Designing a nanobody against an ArsR family transcriptional regulator

Target, an ArsR family transcriptional regulator from Methanosalsum: MNDEENKSLKHEWIQKMKSEGKIDKNPTKDHESGLKTLQNPTRRKILQVLTKTPRTLDEIKKELVIDKMQAKFHLEMLEASLFIEQTTKDNNHYYILSPRGKGYIDNAKMGK

Starting nanobody, numbered sequentially along the chain: EVQLVESGGGLVQAGGSLRLSCVASGITRSTDLMAWYRQPPGNERDWVATIIGGTTTYADSVKGRFTVSRDNAKNTLYLQMNSLEPEDTATYYCWDFFLMIWGQGTLVTVSS

Co-folded model of the target and the binder:
């Protein structure tokens, strides 16, 4: 994906998040919560796993070797900071990287 | 790694103007949402202004006096500060939503 297409996708996603009330004009709380969210190595590993394919809750549990409550907690934190999103296919709930999550992975140079 | 560097601060008399710059390195990604903050001496960091794509928003205390702009070719965010008042004295920081980083800050001192 070239730079112009990337800018357009991020712009469109930002406008959608803004229209849904998920982006504050004052980003102070987002910055603080986002940094705390990314400090945890399990949450960073979840982001890495999601770079390859979408995953269900059960698949994340198995891949990370954690219990359901831990997995749900981490996923809720990542979603609240807009690093991941949910989608539904064939009555299954999947987690996917958001454009922000993809941007973090690319910038952090994780696993390159 | 991507870094943000603020510059353009200095000592200025009340009523004067300054233009601050924030330069981002590693610019292959869109920096669609950025903000300016300021931290007055001995106080917490306060939101000043946000740019989302081409839309700017401002804290009430700076509306009409401060203008945010961006030069994408130089990967630089600007804060034009006019009609400066002593209460504008602070260290000014820029912030990027996708990079999740702050700069080191640039000091602005407004004398009466």
């Amino acid at each position: 994906m070239n730079d112009e297409e990337n800018k357009s996708l991020k712009h469109e996603w930002i406008q959608k998040m803004k229209s849904e009330g998920k982006i504050d004009k004052n980003p102070t709380k987002d910055h603080e919560s986002g940094l705390k969210t990314l400090q945890n190595p399990t949450r960073r590993k979840i982001l890495q796993v999601l770079t390859k394919t979408p995953r269900t809750l059960d698949e994340i549990k198995k891949e990370l070797v954690i219990d359901k409550m831990q997995a749900k907690f981490h996923l809720e934190m990542l979603e609240a900071s807009l690093f991941i999103e949910q989608t539904t296919k064939d009555n299954n709930h999947y987690y996917i990287l958001s454009p922000r999550g993809k941007g973090y992975i690319d910038n952090a140079k994780m696993g390159k | 790694e991507v870094q943000l560097v603020e510059s353009g601060g200095g000592l200025v008399q009340a009523g004067g103007s300054l233009r601050l710059s924030c330069v981002a390195s590693g610019i292959t990604r869109s920096t669609d949402l950025m903000a300016w903050y300021r931290q007055p001496p001995g106080n917490e960091r306060d939101w000043v202004a946000t740019i989302i794509g081409g839309t700017t928003t401002y804290a009430d205390s700076v509306k009409g006096r401060f203008t945010v702009s961006r030069d994408n070719a130089k990967n630089t965010l600007y804060l034009q500060m006019n009609s400066l008042e002593p209460e504008d004295t602070a260290t000014y920081y820029c912030w990027d939503f996708f990079l999740m980083i702050w700069g080191q800050g640039t000091l602005v001192t407004v004398s009466s």

All structures and effects on binding here are computed estimates, not measured results.

1. After L33D+I101G, how well does the binder bind? It is predicted to bind far less well than its parent, the starting design. Binder L33 in CDR1 rests against target I14 and I23, while I101 in CDR3 only grazes target H31. The variant has no reliable placement, plausibly because aspartate brings a charge to a hydrophobic patch, though glycine may also loosen CDR3.

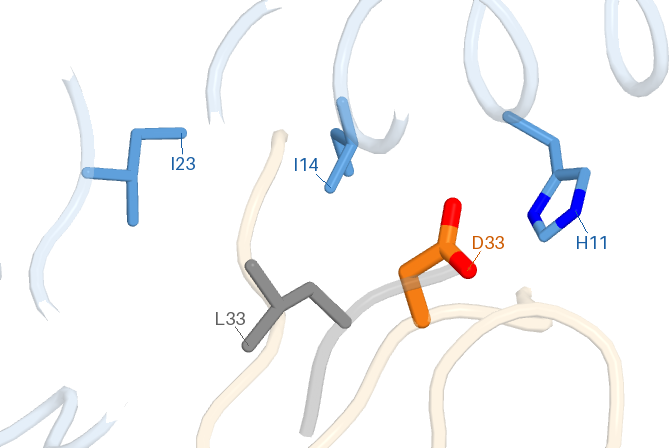
L33D beside target H11, I14 and I23, with the old side chain gray, the new one orange and target residues blue. Only one of the repeated predictions is pictured each time, with dashes for its possible hydrogen bonds; a bond that most other predictions lack is treated as absent in the text.

2. Does S30A+D32T make the binder less effective? Yes, much less effective, by prediction. In CDR1, S30 has no lasting target contact, but D32 lies against target H11 and hydrogen-bonds to it. No dependable complex emerges, and loss of the carboxylate is the likelier cause.

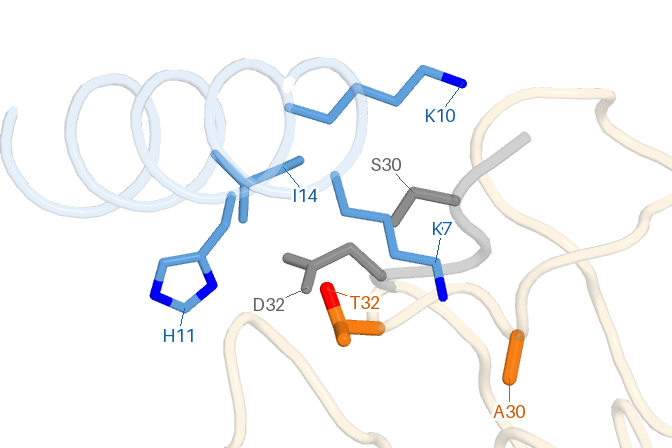
S30A+D32T laid onto the parent's pose, near target K7, K10, H11 and I14.

3. What effect does D32Y+G53K have on affinity? Predicted affinity decreases sharply, and the binding position becomes uncertain. The binder again gives up the carboxylate that bonds to target H11. Lysine also adds bulk and positive charge in CDR2, where G53 just brushes that histidine, so either substitution could be responsible.

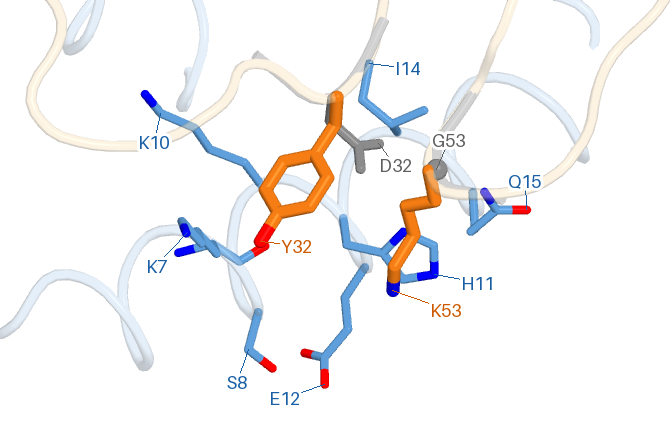
D32Y+G53K laid onto the parent's pose, near target K10, H11, I14 and Q15.

4. Which way does affinity move with S30W+D32W? Downward, in the prediction. Two large rings replace small polar side chains in CDR1, including the partner of target H11. The variant cannot be placed with confidence, but the result suggests that extra aromatic surface here does not make up for the aspartate.

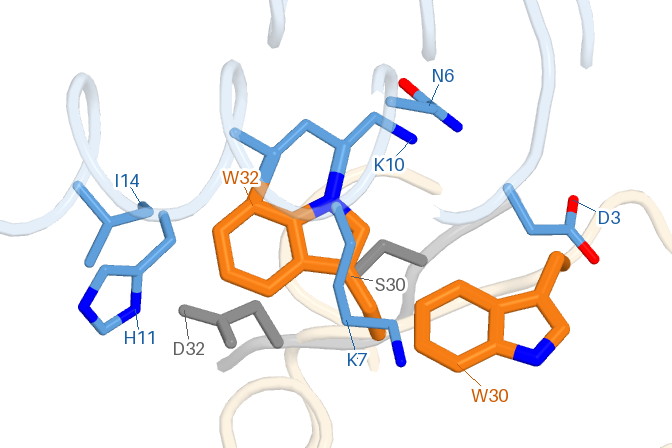
S30W+D32W with target N6, K7, K10 and H11.

5. Would swapping the parent for S30V+L33F improve the binder? No, predicted binding is about the same, so the parent stays. Binder F33 keeps leucine's contacts with target I14 and I23 and reaches P27, while position 30 still has no steady partner. The ring appears to fit, though binder R29 now approaches target K7, and their like charges may offset any gain.

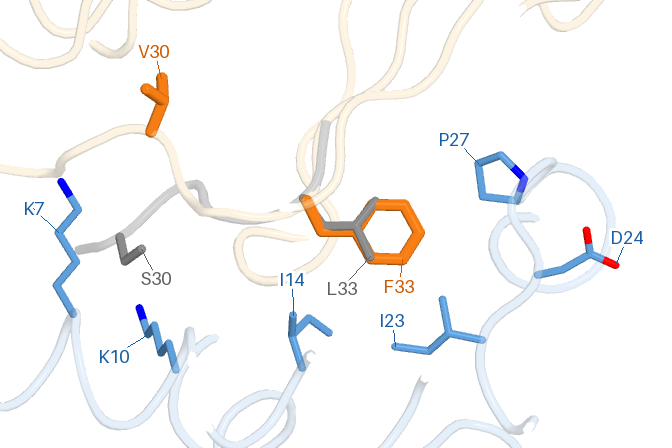
S30V+L33F with target K7, I14, I23 and P27.

6. How well does the binder bind after T50Y+F98L? Less well than before, the prediction says, and without a clear binding position. In the parent, T50 in CDR2 hydrogen-bonds to the backbone of target K25, and F98 in CDR3 nestles among target K10, W13, I14, P99 and R100. Tyrosine may crowd the first site, and leucine may underfill the second.

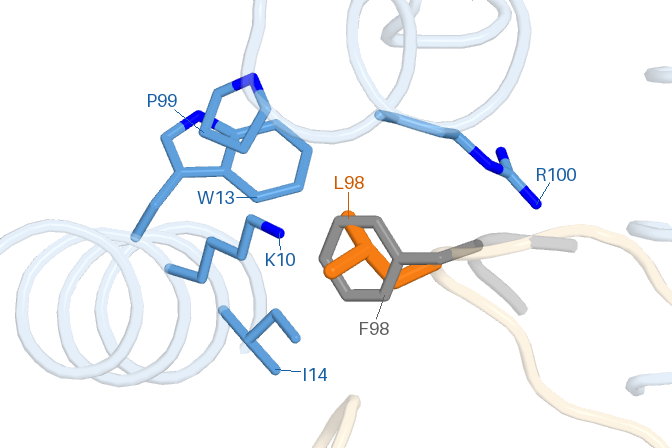
F98L among target K10, W13, I14, P99 and R100.

7. Does D32E+T57S weaken binding? No, it is predicted to strengthen it, and this variant becomes the parent. Binder E32 keeps the hydrogen bond to target H11 and also lies against K10, so the longer acid may suit this basic patch better. In CDR2, S57 touches target K25 as threonine did, and T55 gains a hydrogen bond to target K18. Either substitution could contribute.

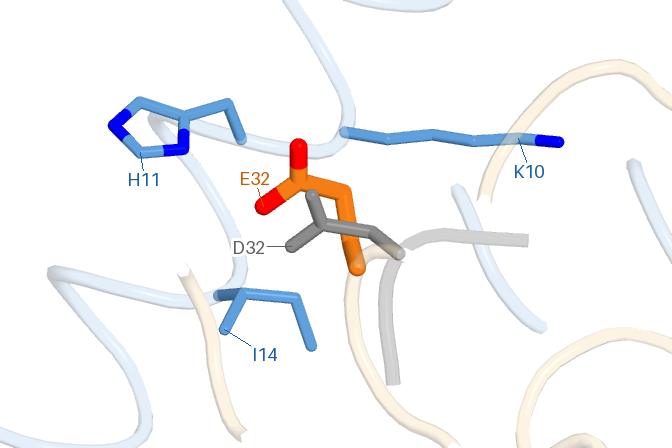
D32E beside target K10, H11 and I14.

8. How does A35M+M100W affect affinity? Computed affinity decreases greatly. Binder M35 in CDR1 still touches target P27. In CDR3, M100 contacts target G34, L35, L38 and F83, whereas W100 trades both leucines for D30, H31 and R100. Hydrogen bonds from binder Y37, T50 and T55 to target T28, K25 and K18, respectively, disappear, suggesting that the added bulk shifts the interface.

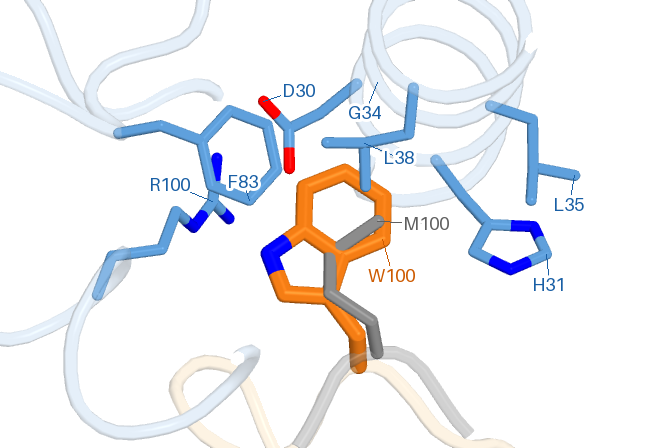
M100W among target D30, H31, G34, L35, L38, F83 and R100.

9. In which direction does T28S+F98V move affinity? Steeply downward, by prediction, with no trustworthy complex. Binder T28 in CDR1 has no regular target contact, so suspicion falls on F98V. A short, branched valine probably cannot span the pocket that phenylalanine occupies between target W13, I14 and P99.

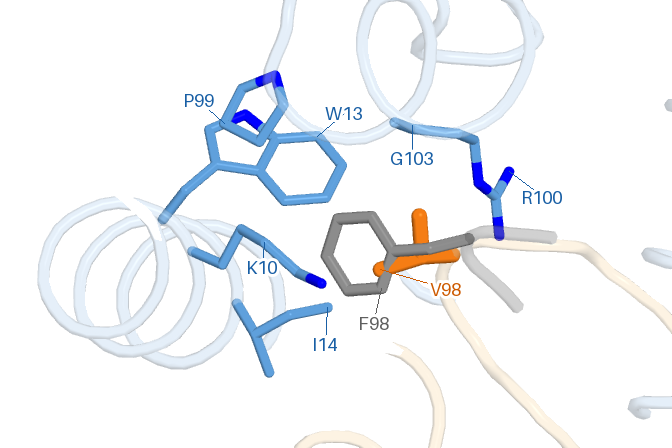
F98V among target K10, W13, I14, P99 and R100.

10. Would replacing the parent with L33Y+S57Y be an improvement? Yes, binding is predicted to improve, and both substitutions carry forward. Binder Y33 contacts target I14, I23 and P27, as F33 did, and adds a hydrogen bond to the backbone of target D24. That hydroxyl may be what phenylalanine lacked. However, binder Y57 also sets a larger side chain against target K25, and M100 gains contact with target R100, so the credit is uncertain.

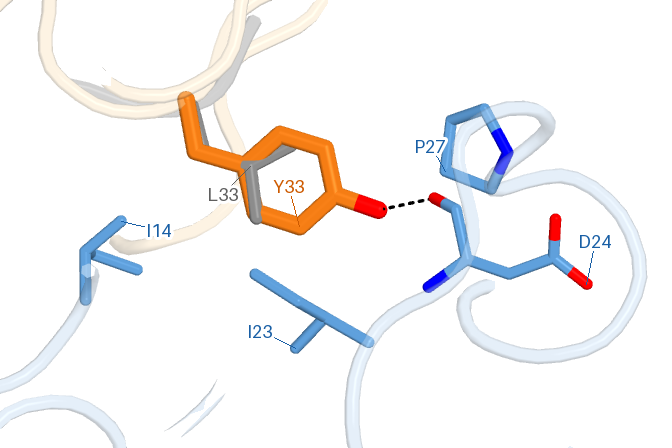
L33Y with target I14, I23, D24 and P27.

11. After Y57E+W95A, how well does the binder hold the target? Far less well, in the prediction. W95 in CDR3 lies against target P27 and H31 and hydrogen-bonds to the histidine, which alanine scarcely reaches. Binder E57 only skims target K18 and K25 despite its complementary charge, and framework Y37 loses its hydrogen bonds to target T28. Removing two rings probably leaves this face poorly supported.

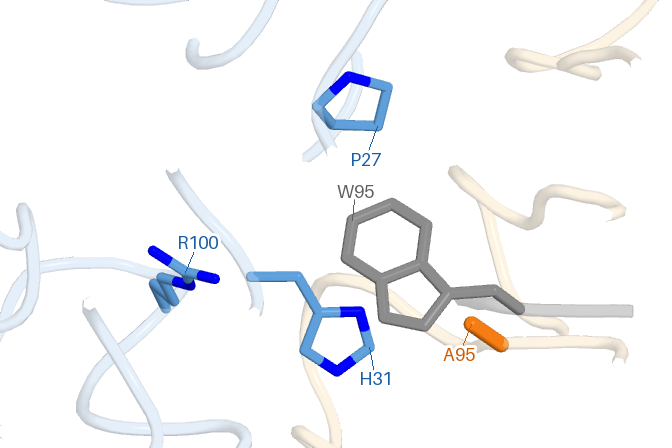
W95A beside target P27, H31 and R100.

12. Does M100F+I101V render the binder less effective? No, it is predicted to be more effective, and becomes the parent. Binder F100 retains target G34, L35, L38, F83 and R100 and adds H31, while V101 has no steady contact. Binder F98 gains a backbone hydrogen bond with target Y104 and V2 meets target N107, although W95 loses its hydrogen bond to target H31. Phenylalanine seems to fill this hydrophobic site without sacrificing the leucine contacts as tryptophan did.

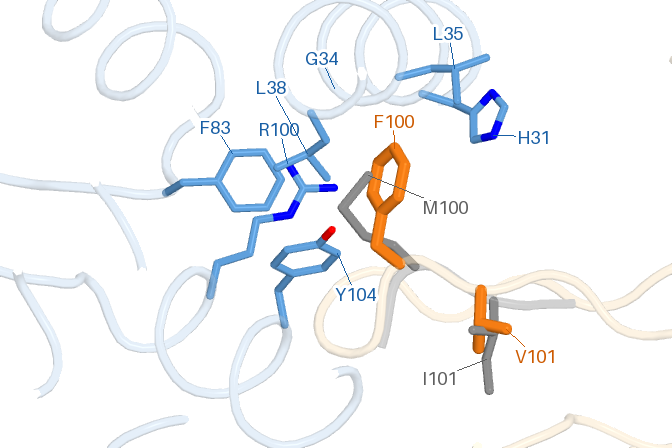
M100F+I101V with target H31, G34, L35, L38, F83, R100 and Y104.

13. What does G54S+F100M do to affinity? Modelled affinity decreases markedly. Binder position 100 loses target H31, F97 loses target I23, and the backbone bond from F98 to target Y104 goes, though W95 regains its hydrogen bond. This supports a preference for F100. Position 54 has no steady contact either way, but replacing its glycine could still alter CDR2.

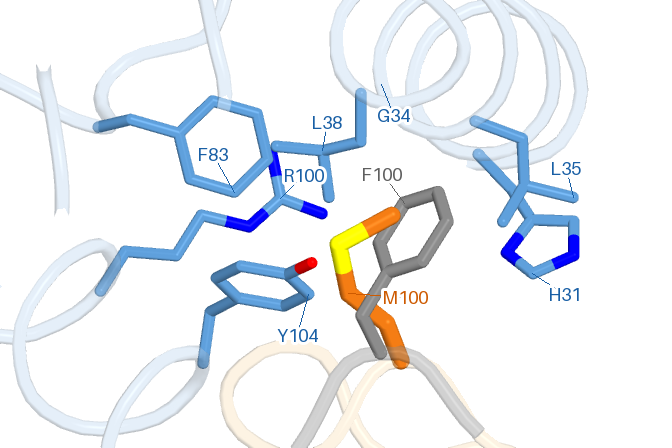
F100M among target H31, G34, L35, L38 and F83.

14. Which way does affinity go with E32P+A35R? Far downward, as computed. Binder P32 touches target K10, H11 and I14 but lacks glutamate's hydrogen bond to H11. Binder R35 still meets target P27, yet Y33 loses that proline and Y37 loses its bond to the backbone of target T28. Both the missing acid and crowding by arginine are plausible causes.

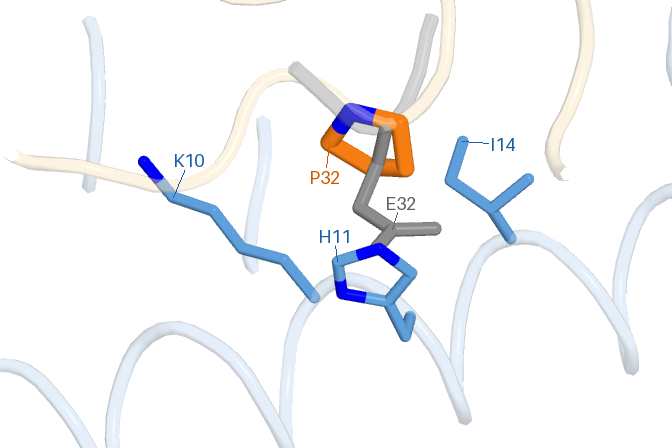
E32P beside target K10, H11 and I14.

15. Would exchanging the parent for I27V+F97D improve binding? No, it is a large predicted setback, with no reliable placement. In CDR3, F97 contacts target W13, I14, I23, D30 and R100, and its backbone hydrogen-bonds to R100. Aspartate would put a charge in a largely hydrophobic site near another acid. Shortening I27 in CDR1, which touches target M110, may add to the cost.

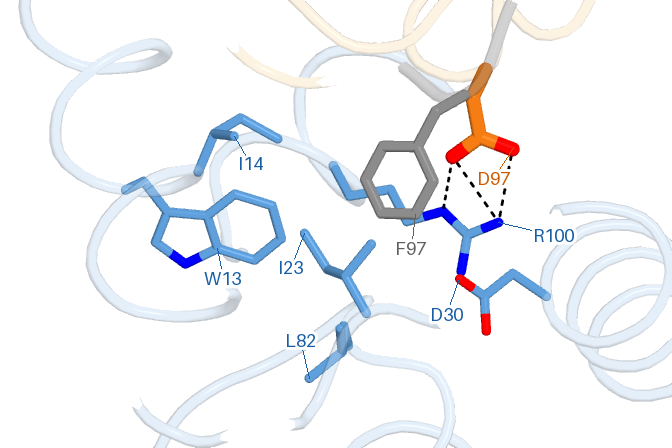
F97D among target W13, I14, I23, D30 and R100.

16. How well does the binder bind with T28N+F97D? It is expected to bind far less well. Binder D97 forms a salt bridge with target R100 but loses the ring's packing, and W95 loses target P27. Binder N28 merely grazes target D3. One charge pair apparently cannot replace the buried aromatic surface.

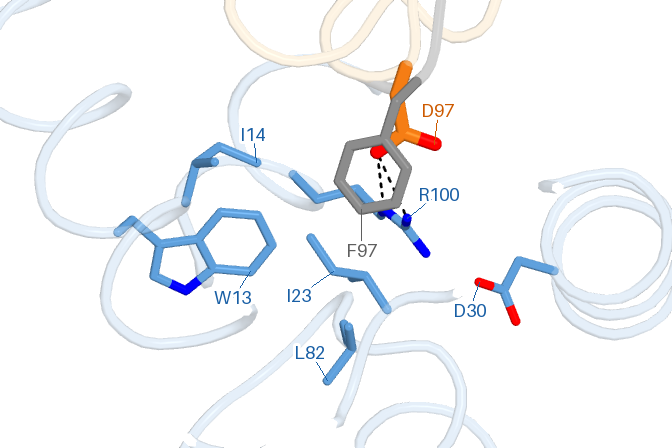
F97D with target W13, I14, I23, D30, L82 and R100.

17. Does G53Q+F98E make binding less effective? Yes, far less, according to the prediction, which finds no convincing complex. Binder G53 only brushes target H11 and Q15, whereas F98 fills the pocket by target W13, I14 and P99. Burying glutamate there is probably costly even with target K10 and R100 nearby, though losing the glycine may matter too.

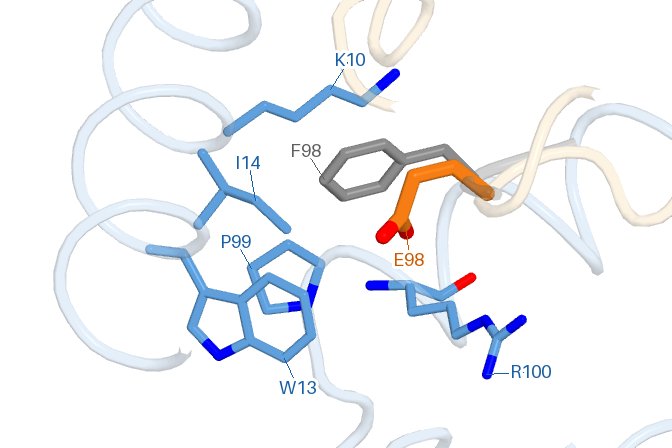
F98E laid onto the parent's pose, among target K10, W13, I14, P99 and R100.

18. What is the effect of F98L+L99S on affinity? Predicted affinity falls steeply, and the binder's position is unresolved. Leucine keeps position 98 hydrophobic but lacks the broad, flat ring. Binder L99 rests on target N107 and bonds to it through its backbone, and serine offers less surface for that contact. Trimming both neighbors probably weakens the grip of CDR3.

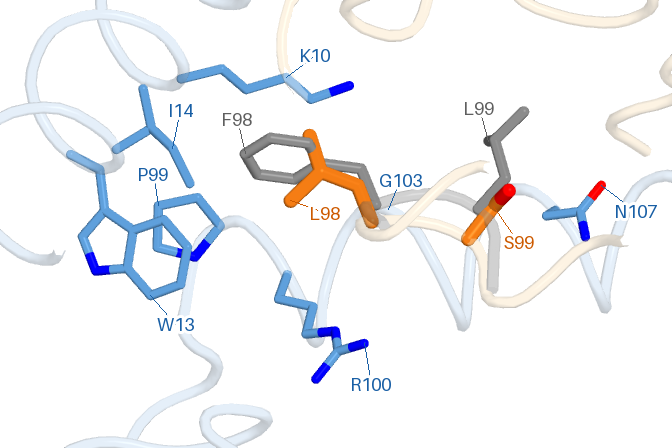
F98L+L99S with target W13, I14, P99, R100 and N107.

19. Where does affinity move with I52M+F98E? Sharply downward, by prediction, with no dependable placement. I52 in CDR2 touches target I23, and methionine preserves its hydrophobic character. Putting an acid in place of binder F98 is the likelier cause, since every variant that replaces this ring fares worse, although none changes it alone.

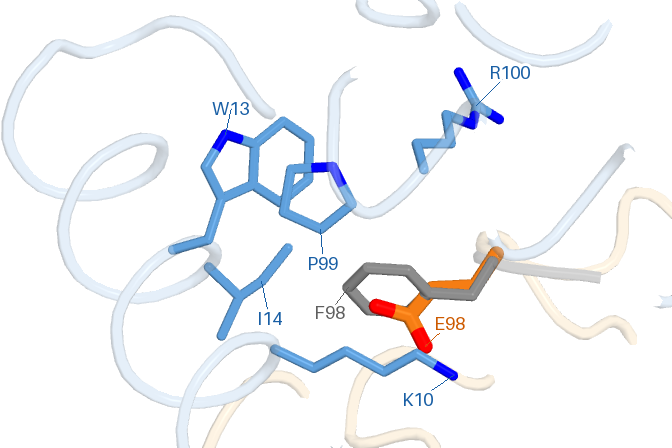
F98E overlaid on the parent's pose, with target K10, W13, I14, P99 and R100.

The best design is variant 12, which carries D32E+L33Y+T57Y+M100F+I101V relative to the start and is predicted to bind far better, with a confidently modelled interface.

Final sequence: EVQLVESGGGLVQAGGSLRLSCVASGITRSTEYMAWYRQPPGNERDWVATIIGGTTYYADSVKGRFTVSRDNAKNTLYLQMNSLEPEDTATYYCWDFFLFVWGQGTLVTVSS

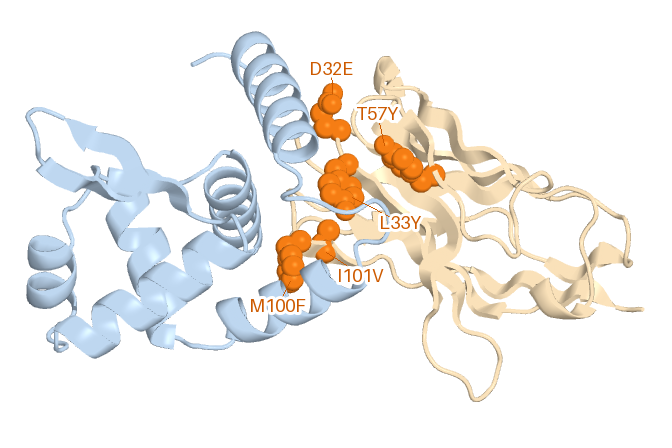
The final complex, with the target pale blue, the binder pale orange and side chains that differ from the start as orange spheres.

The predictions favor a binder with an aromatic CDR3: W95 against target P27 and H31, F97 and F98 around target W13, I14 and R100, and F100 against target H31, L35, L38 and F83. Around this core, they favor glutamate at 32 to hydrogen-bond with target H11, tyrosine at 33 to cover target I14 and I23 while bonding to the D24 backbone, and tyrosine at 57 beside target K18 and K25. A small A35, together with binder Y37, W47 and T50, accommodates the target stretch from K25 to T28, and framework W102 bonds to target H31.

They disfavor smaller or acidic side chains at binder positions 97 and 98, aspartate at 33, alanine at 95, loss of the acid at 32, bulk at 35 and tryptophan at 100. Because the substitutions come in pairs, each preference is an inference, but together they favor keeping well-fitted rings over trading them for charges, even beside the target's lysines and arginines.